# Editing a minibinder against an FHA domain-containing protein

The target, an FHA domain-containing protein: MPPGTISVQSTVGGVSGRPEQGNVIEFGRNLRQVDVGVGPDDLRISRVHGTLTYHRAGWELSNTGTVPIRLPEARLLFPREEPFPLYTGYTPMFIRGSHQREHLLEVYVTGDDGDVRAPRHEHVTDVAPPWPLRPEEKLVLVALGQSYLFHERWPQPWTWKETATLLATVQPEAGWTDRVVAELVGRVRAKLSDEKYARACGRLPVPGLTRDQLTEPIGNMLNHNLIQELIQSSTLVPRDLDLLD

The starting 71-residue minibinder: SRQLRRIVRILDPGSEDDFRLALKLVTAPAKRIFFRRTGIPDPRFLREEFEAILARETDEFLRLWREKAAQ

Predicted complex (target, then binder):
Amino acid sequence: MPPGTISVQSTVGGVSGRPEQGNVIEFGRNLRQVDVGVGPDDLRISRVHGTLTYHRAGWELSNTGTVPIRLPEARLLFPREEPFPLYTGYTPMFIRGSHQREHLLEVYVTGDDGDVRAPRHEHVTDVAPPWPLRPEEKLVLVALGQSYLFHERWPQPWTWKETATLLATVQPEAGWTDRVVAELVGRVRAKLSDEKYARACGRLPVPGLTRDQLTEPIGNMLNHNLIQELIQSSTLVPRDLDLLD
Amino acid sequence: SRQLRRIVRILDPGSEDDFRLALKLVTAPAKRIFFRRTGIPDPRFLREEFEAILARETDEFLRLWREKAAQ
């Protein structure tokens, strides 16, 4: 898909929009009017609750409804507030309806290959590139950290045995065992801890990925720290869950 | 479901520990089906739809598990 393409999805369907000046995607309760339905059976959701408009090289969200739209990091976008600029990547949006229901709209804005940044029209930060992972490393780490990629409330790394068993269902002839998983994950931790390797990747070595850097008992901390770094660096993203199909 | 059959094939139906592991593993294909259908990575946002998918996958898993146990 071209860079800047927006994907907008709800439980009732979804659309894609090209990054062309003036393109508008409407969402709301009224399925006959909007491009993406949200809460069609919930009168607390406005008939046209909001719009996504491509303007000045970026997508902007406007709340045209009667209740706030909840965005990441506890941000609320109130009705008729200044449009909120969207960045490349994933933005979940929630609208509180009747009976404490929350209605989800998911928005993805595509970026250039491997060059993910804050919303393009803001140019918020220069971020380091994602860590390079071999295909087998990425697969193992997605399985190990799937509870984080699913945004579970209390995410934990899967155990070696759980990870290996799942991978055996995905690649039954690849010889996945708990020992193979542990060795592969350990090599990734070692690489991200290595000063020379990290600098070659345009990054600093990641702290807390070796046992000598942690206080006993270690528990899941090495894998927790690894998965957090991979997510924070955008090396793993929720779409990577497709690898487990 | 090929993935469910693979889960049942590699685990021991006489082991309670393997049964618990298999049940956890069913959650993964259910979450992937959910994501493929909705585009939403987090099932908490559409609990009823996810629970329906999980129930169907769990029923199929239990059927396969009982078939293997009978062998």

Two binder helices and a loop faced the site. Target residues Trp158, Thr165 and Leu166 formed a largely nonpolar patch, flanked by Glu162 and Thr169. The site continued across Phe150 and Glu152 to Tyr90 and the stretch from Pro238 to Asp245. All structures and binding changes here were computed, not measured.

1. The edit p.Leu25His replaced a leucine in the binder's second helix that rested on target Trp158, Thr165 and Leu166. In predicted binding, the variant underperformed the reference, meaning the best design so far, here the starting one. No reliable pose emerged, but polar histidine probably suited this patch poorly.

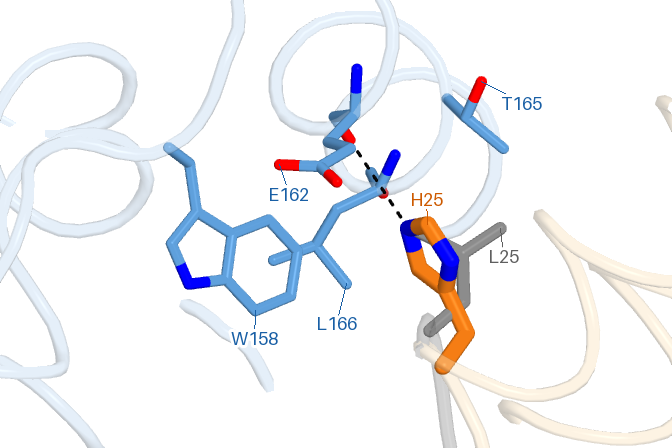
p.Leu25His beside target Trp158, Glu162, Thr165 and Leu166, with the old side chain gray, the new one orange and target residues blue. These views use one predicted model apiece and draw its polar contacts as dashes; some don't hold up in repeat predictions, and the text doesn't count them.

2. Further along that helix, p.Lys31Leu replaced a lysine that lay against target Phe150 and formed a salt bridge with Glu152. The modelled association seemed to hold, and the reference stayed. Leucine kept the Phe150 contact, suggesting that the salt bridge was dispensable.

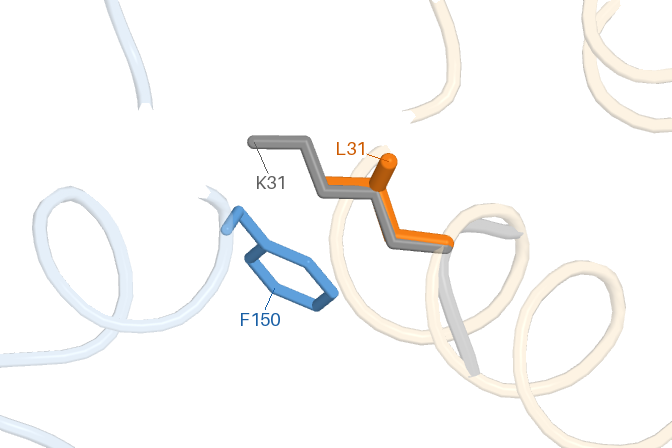
p.Lys31Leu beside target Phe150, with the old binder laid onto the new pose.

3. The edit p.Lys31Phe exchanged the same lysine, beside target Phe150 and Glu152, for an aromatic residue. Predicted affinity stood far below that of the reference. The variant could not be placed with confidence. Since leucine was tolerated, the rigid ring was a likelier cause than the lost charge.

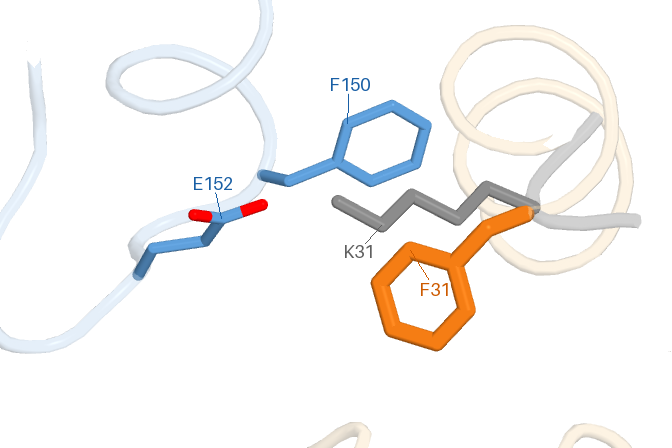
p.Lys31Phe laid onto the earlier design's pose, near target Phe150 and Glu152.

4. In the first helix, p.Arg6Trp replaced an arginine that touched target Thr169 and hydrogen-bonded to its backbone. Computed binding paralleled the reference, so arginine stayed. In a shifted pose, tryptophan lay against target Thr169 and Pro172, perhaps making up for the lost bond with broader packing.

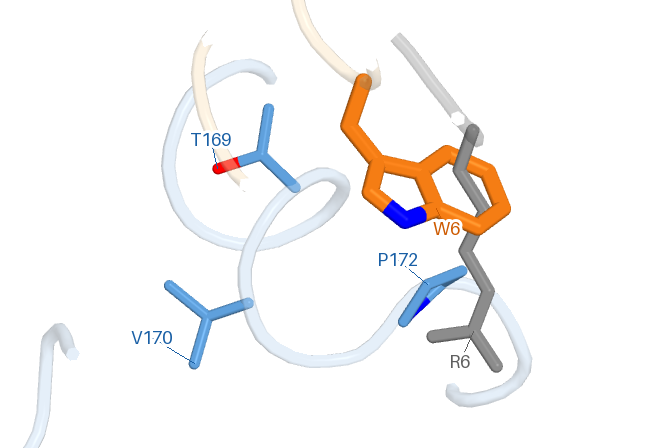
p.Arg6Trp near target Thr169, Val170 and Pro172.

5. This variant combined p.Ala28Ser and p.Phe35Tyr in the second helix. The alanine had grazed target Gln146, Trp158 and Leu166, while the phenylalanine leaned on Arg239. The modelled association seemed to improve greatly, and the variant became the reference. Serine hydrogen-bonded to target Gln146 and met Trp158 and Leu166, while tyrosine settled against Pro238 and Leu241. Binder Arg32, Ile40 and Pro41 also gained contacts. Either new hydroxyl may have improved the fit, but their effects were not separated.

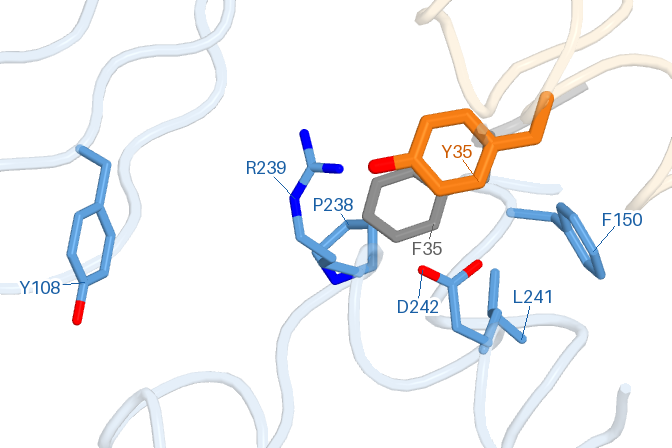
p.Phe35Tyr among target Tyr108, Phe150, Pro238, Arg239 and Leu241.

6. The edit p.Arg6Asn shortened a side chain that now reached target Pro172 as well as Thr169. Predicted affinity stood below that of the reference. Asparagine kept the Thr169 backbone bond but lost Pro172, and binder Ser28 came away from target Trp158. Given the tolerance for tryptophan, reach may have mattered more than hydrogen bonding.

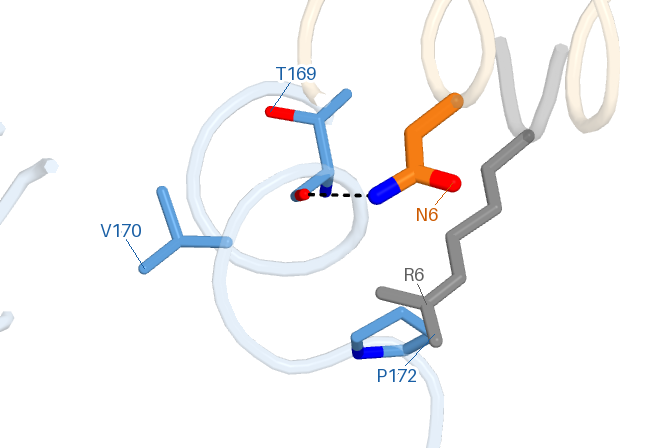
p.Arg6Asn near target Thr169, Val170 and Pro172.

7. The edits p.Ile10Arg and p.Leu21Ile changed one residue in each helix. Both originals touched target Thr165, and the leucine also met Lys161 and Glu162. Computed binding underperformed the reference by a wide margin. The pose moved, with arginine bonding to the target backbone at Ala168 and Pro172, and isoleucine retaining only Lys161. Lost packing around Thr165 may have outweighed the new bonds, though neither edit could be singled out.

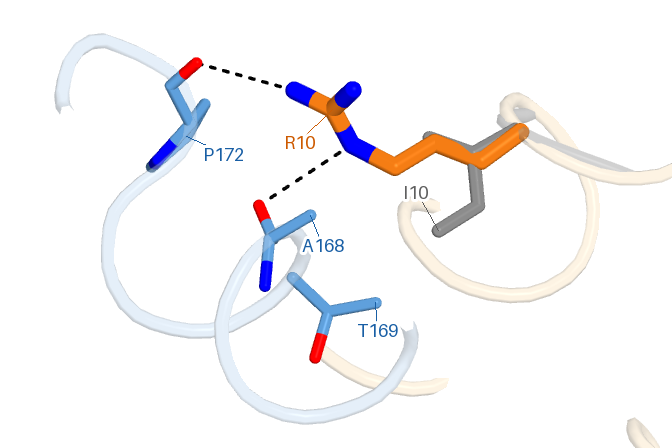
p.Ile10Arg near target Ala168, Thr169 and Pro172, with the old binder laid onto the new pose.

8. This variant paired p.Leu25Phe with p.Phe45Asp. The leucine sat on the target's Trp158 patch, and the loop phenylalanine touched target Phe94, Glu102, His103 and Leu104. The modelled association seemed to deteriorate sharply. The new ring kept leucine's partners, whereas aspartate gave up its predecessor's packing and brought negative charge near Glu102. Repulsion, lost packing or crowding at binder position 25 could each have contributed.

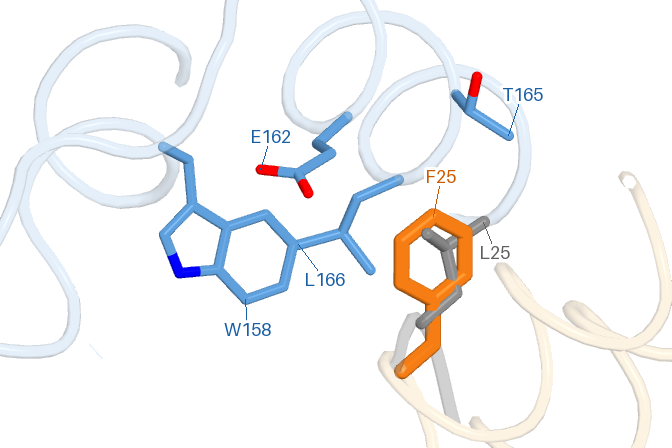
p.Leu25Phe against target Trp158, Glu162, Thr165 and Leu166.

9. The edit p.Pro29His replaced a second-helix proline that had no lasting contact with the target. Predicted affinity stood above that of the reference, and the edit was carried forward. Histidine made no stable contact either, but the pose shifted, bringing binder Arg32 onto target Phe150 and binder Ile40 and Pro41 onto target Tyr90, at the expense of some other contacts. Proline strains helices, so its removal may have let the binder reseat.

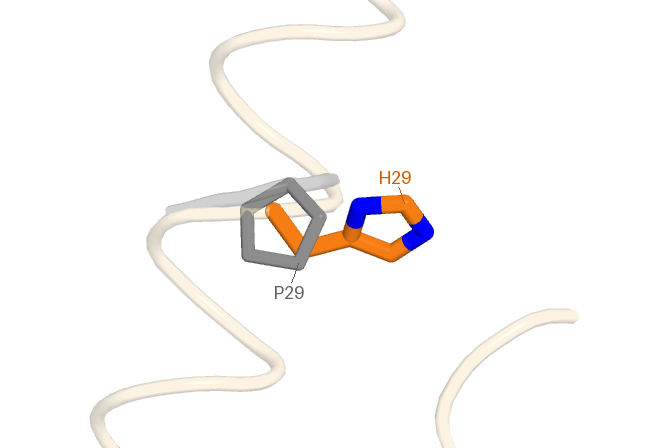
p.Pro29His, with the old binder laid onto the new pose and no target residue close enough to draw.

10. The edit p.Leu25Lys put a charge where leucine met target Trp158, Thr165 and Leu166. Computed binding greatly underperformed the reference. Lysine touched the same residues, while binder Tyr35 lost target Leu241. The likely cost was burying a charged group on a mostly nonpolar surface.

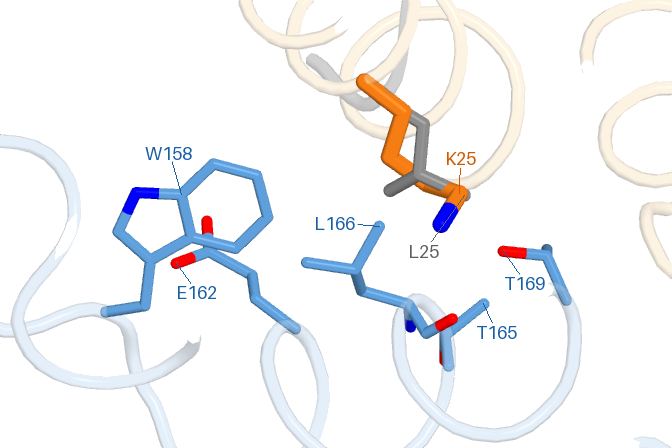
p.Leu25Lys among target Trp158, Glu162, Thr165, Leu166 and Thr169.

11. The edit p.Tyr35Ala removed a side chain that covered target Pro238, Arg239 and Leu241 and bonded to the Arg239 backbone. The modelled association seemed to hold, and the reference kept tyrosine. Alanine had no persistent target contact, and some binder loop contacts lapsed too. The ring apparently mattered less than its contacts implied.

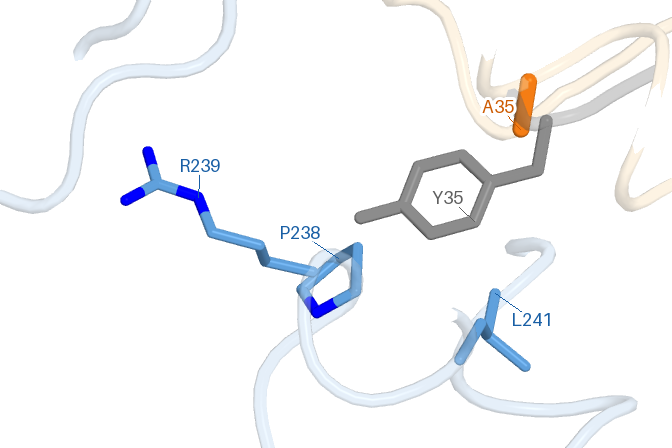
p.Tyr35Ala near target Pro238, Arg239 and Leu241.

12. The edit p.Leu21Tyr enlarged a residue lying against target Glu162 and Thr165. Predicted affinity stood level with that of the reference, which was retained. Tyrosine kept Glu162 and traded Thr165 for Lys161, plausibly an even exchange at the patch's polar rim.

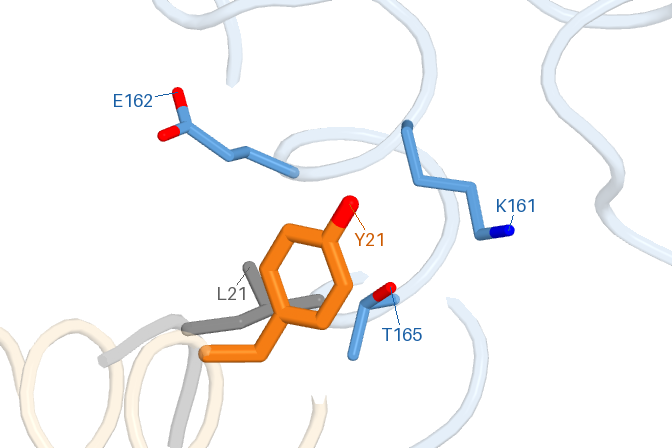
p.Leu21Tyr beside target Lys161, Glu162 and Thr165.

13. The edit p.Tyr35Asp placed an acid where tyrosine met target Pro238, Arg239 and Leu241. Computed binding underperformed the reference. In an altered pose, aspartate only brushed the target's Arg44 and Leu241, and binder Ile40 and Pro41 left target Tyr90. Because alanine was tolerated, the charge was probably more costly than the missing ring.

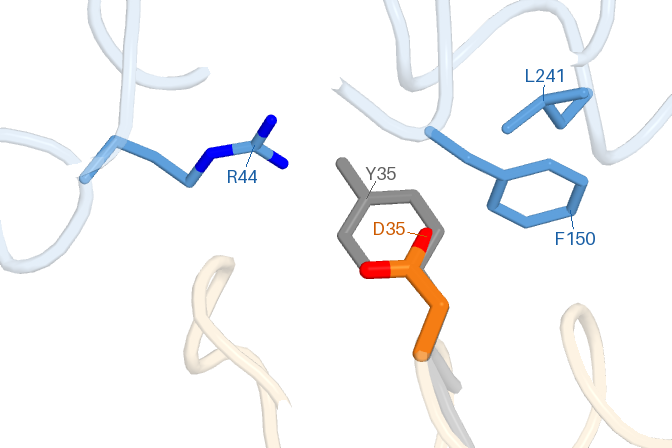
p.Tyr35Asp near target Arg44, Phe150 and Leu241, with the old binder laid onto the new pose.

14. In the first helix, p.Gln3Asn shortened a glutamine that by now only skimmed target Thr169, Leu244 and Asp245. The modelled association seemed to hold, leaving the reference unchanged. Asparagine hydrogen-bonded to Asp245, but competition from water may have made that bond worth little.

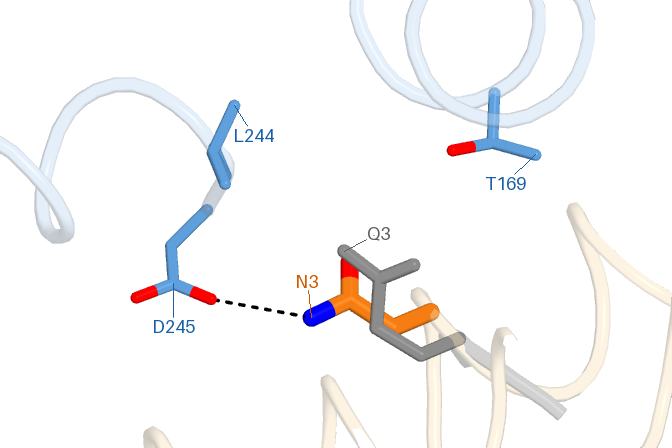
p.Gln3Asn near target Thr169, Leu244 and Asp245.

15. The edits p.Leu21His and p.Tyr35Glu replaced the leucine on target Glu162 and Thr165 and the tyrosine on Pro238, Arg239 and Leu241. Predicted affinity stood far below that of the reference. Histidine touched only target Lys161, glutamate lay near target Asp242, and binder Ile40 and Pro41 again left target Tyr90. Repulsion between the acids was a plausible cause, although histidine may have shared the blame.

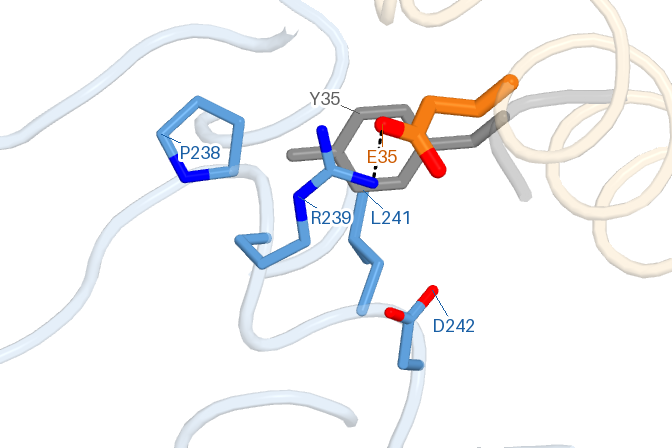
p.Tyr35Glu near target Pro238, Arg239, Leu241 and Asp242.

16. The edit p.Ser28Ala reverted the serine that bonded to target Gln146 and touched Trp158. Computed binding paralleled the reference, so serine stayed. Alanine kept the Trp158 contact without the hydrogen bond, suggesting that a small side chain sufficed in this design.

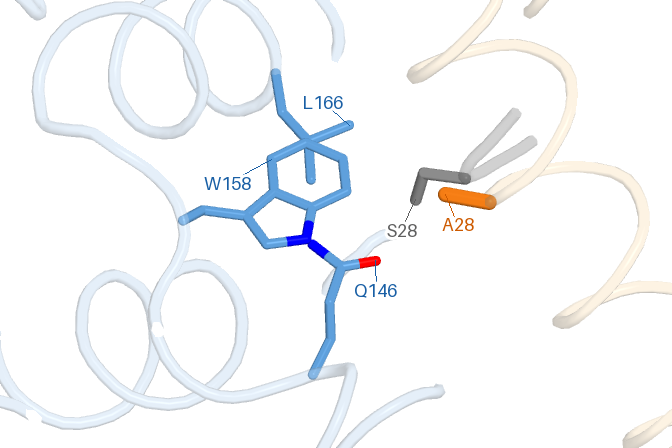
p.Ser28Ala beside target Gln146, Trp158 and Leu166.

17. In the binder's loop, p.Ile40Val trimmed an isoleucine resting on target Tyr90 and Tyr108. Predicted affinity stood level with that of the reference, and the edit was not kept. Valine reached both rings, so the extra carbon probably added little.

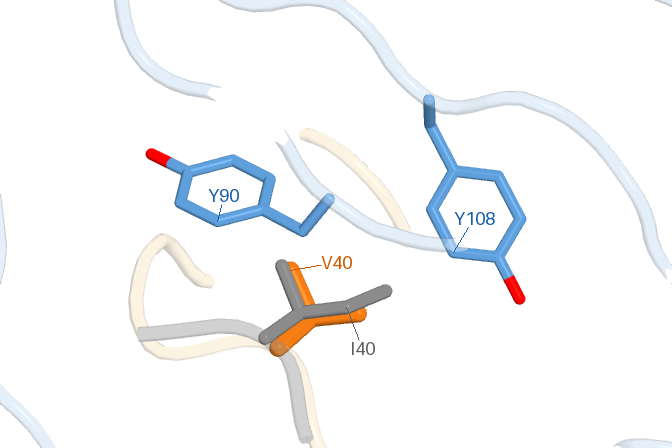
p.Ile40Val against target Tyr90 and Tyr108.

The best design overall was variant 9, carrying p.Ala28Ser, p.Pro29His and p.Phe35Tyr. Its predicted binding was far better than the starting design's, and its interface was modelled with confidence.

Its sequence: SRQLRRIVRILDPGSEDDFRLALKLVTSHAKRIFYRRTGIPDPRFLREEFEAILARETDEFLRLWREKAAQ

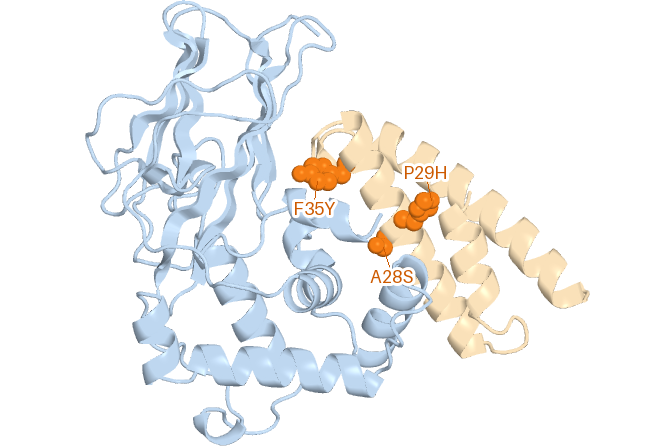
The whole final complex, with the target pale blue, the binder pale orange and side chains that differ from the start as orange spheres.

Against this target, the predictions favored leucine at binder position 25, lying on target Trp158, Thr165 and Leu166. Around it, they were consistent with a small residue at binder position 28, a long or large one at 6, leucine or tyrosine at 21, and lysine or leucine at 31. They preferred histidine to proline at 29, probably for reasons of helix shape. Binder Ser28 and Tyr35 helped when introduced together, yet each could later be replaced singly by alanine.

In the favored model, a branched nonpolar residue at binder position 40 and phenylalanine at 45 covered target Tyr90 and Tyr108. Binder Lys24 paired with target Glu162, and binder Arg32 and Arg36 with target Asp245, though none of these three was edited. The predictions argued against histidine or lysine at binder position 25, phenylalanine at 31, asparagine at 6 and an acid at 35. Charges at 10 and 45 also looked risky, but were tried only alongside other edits.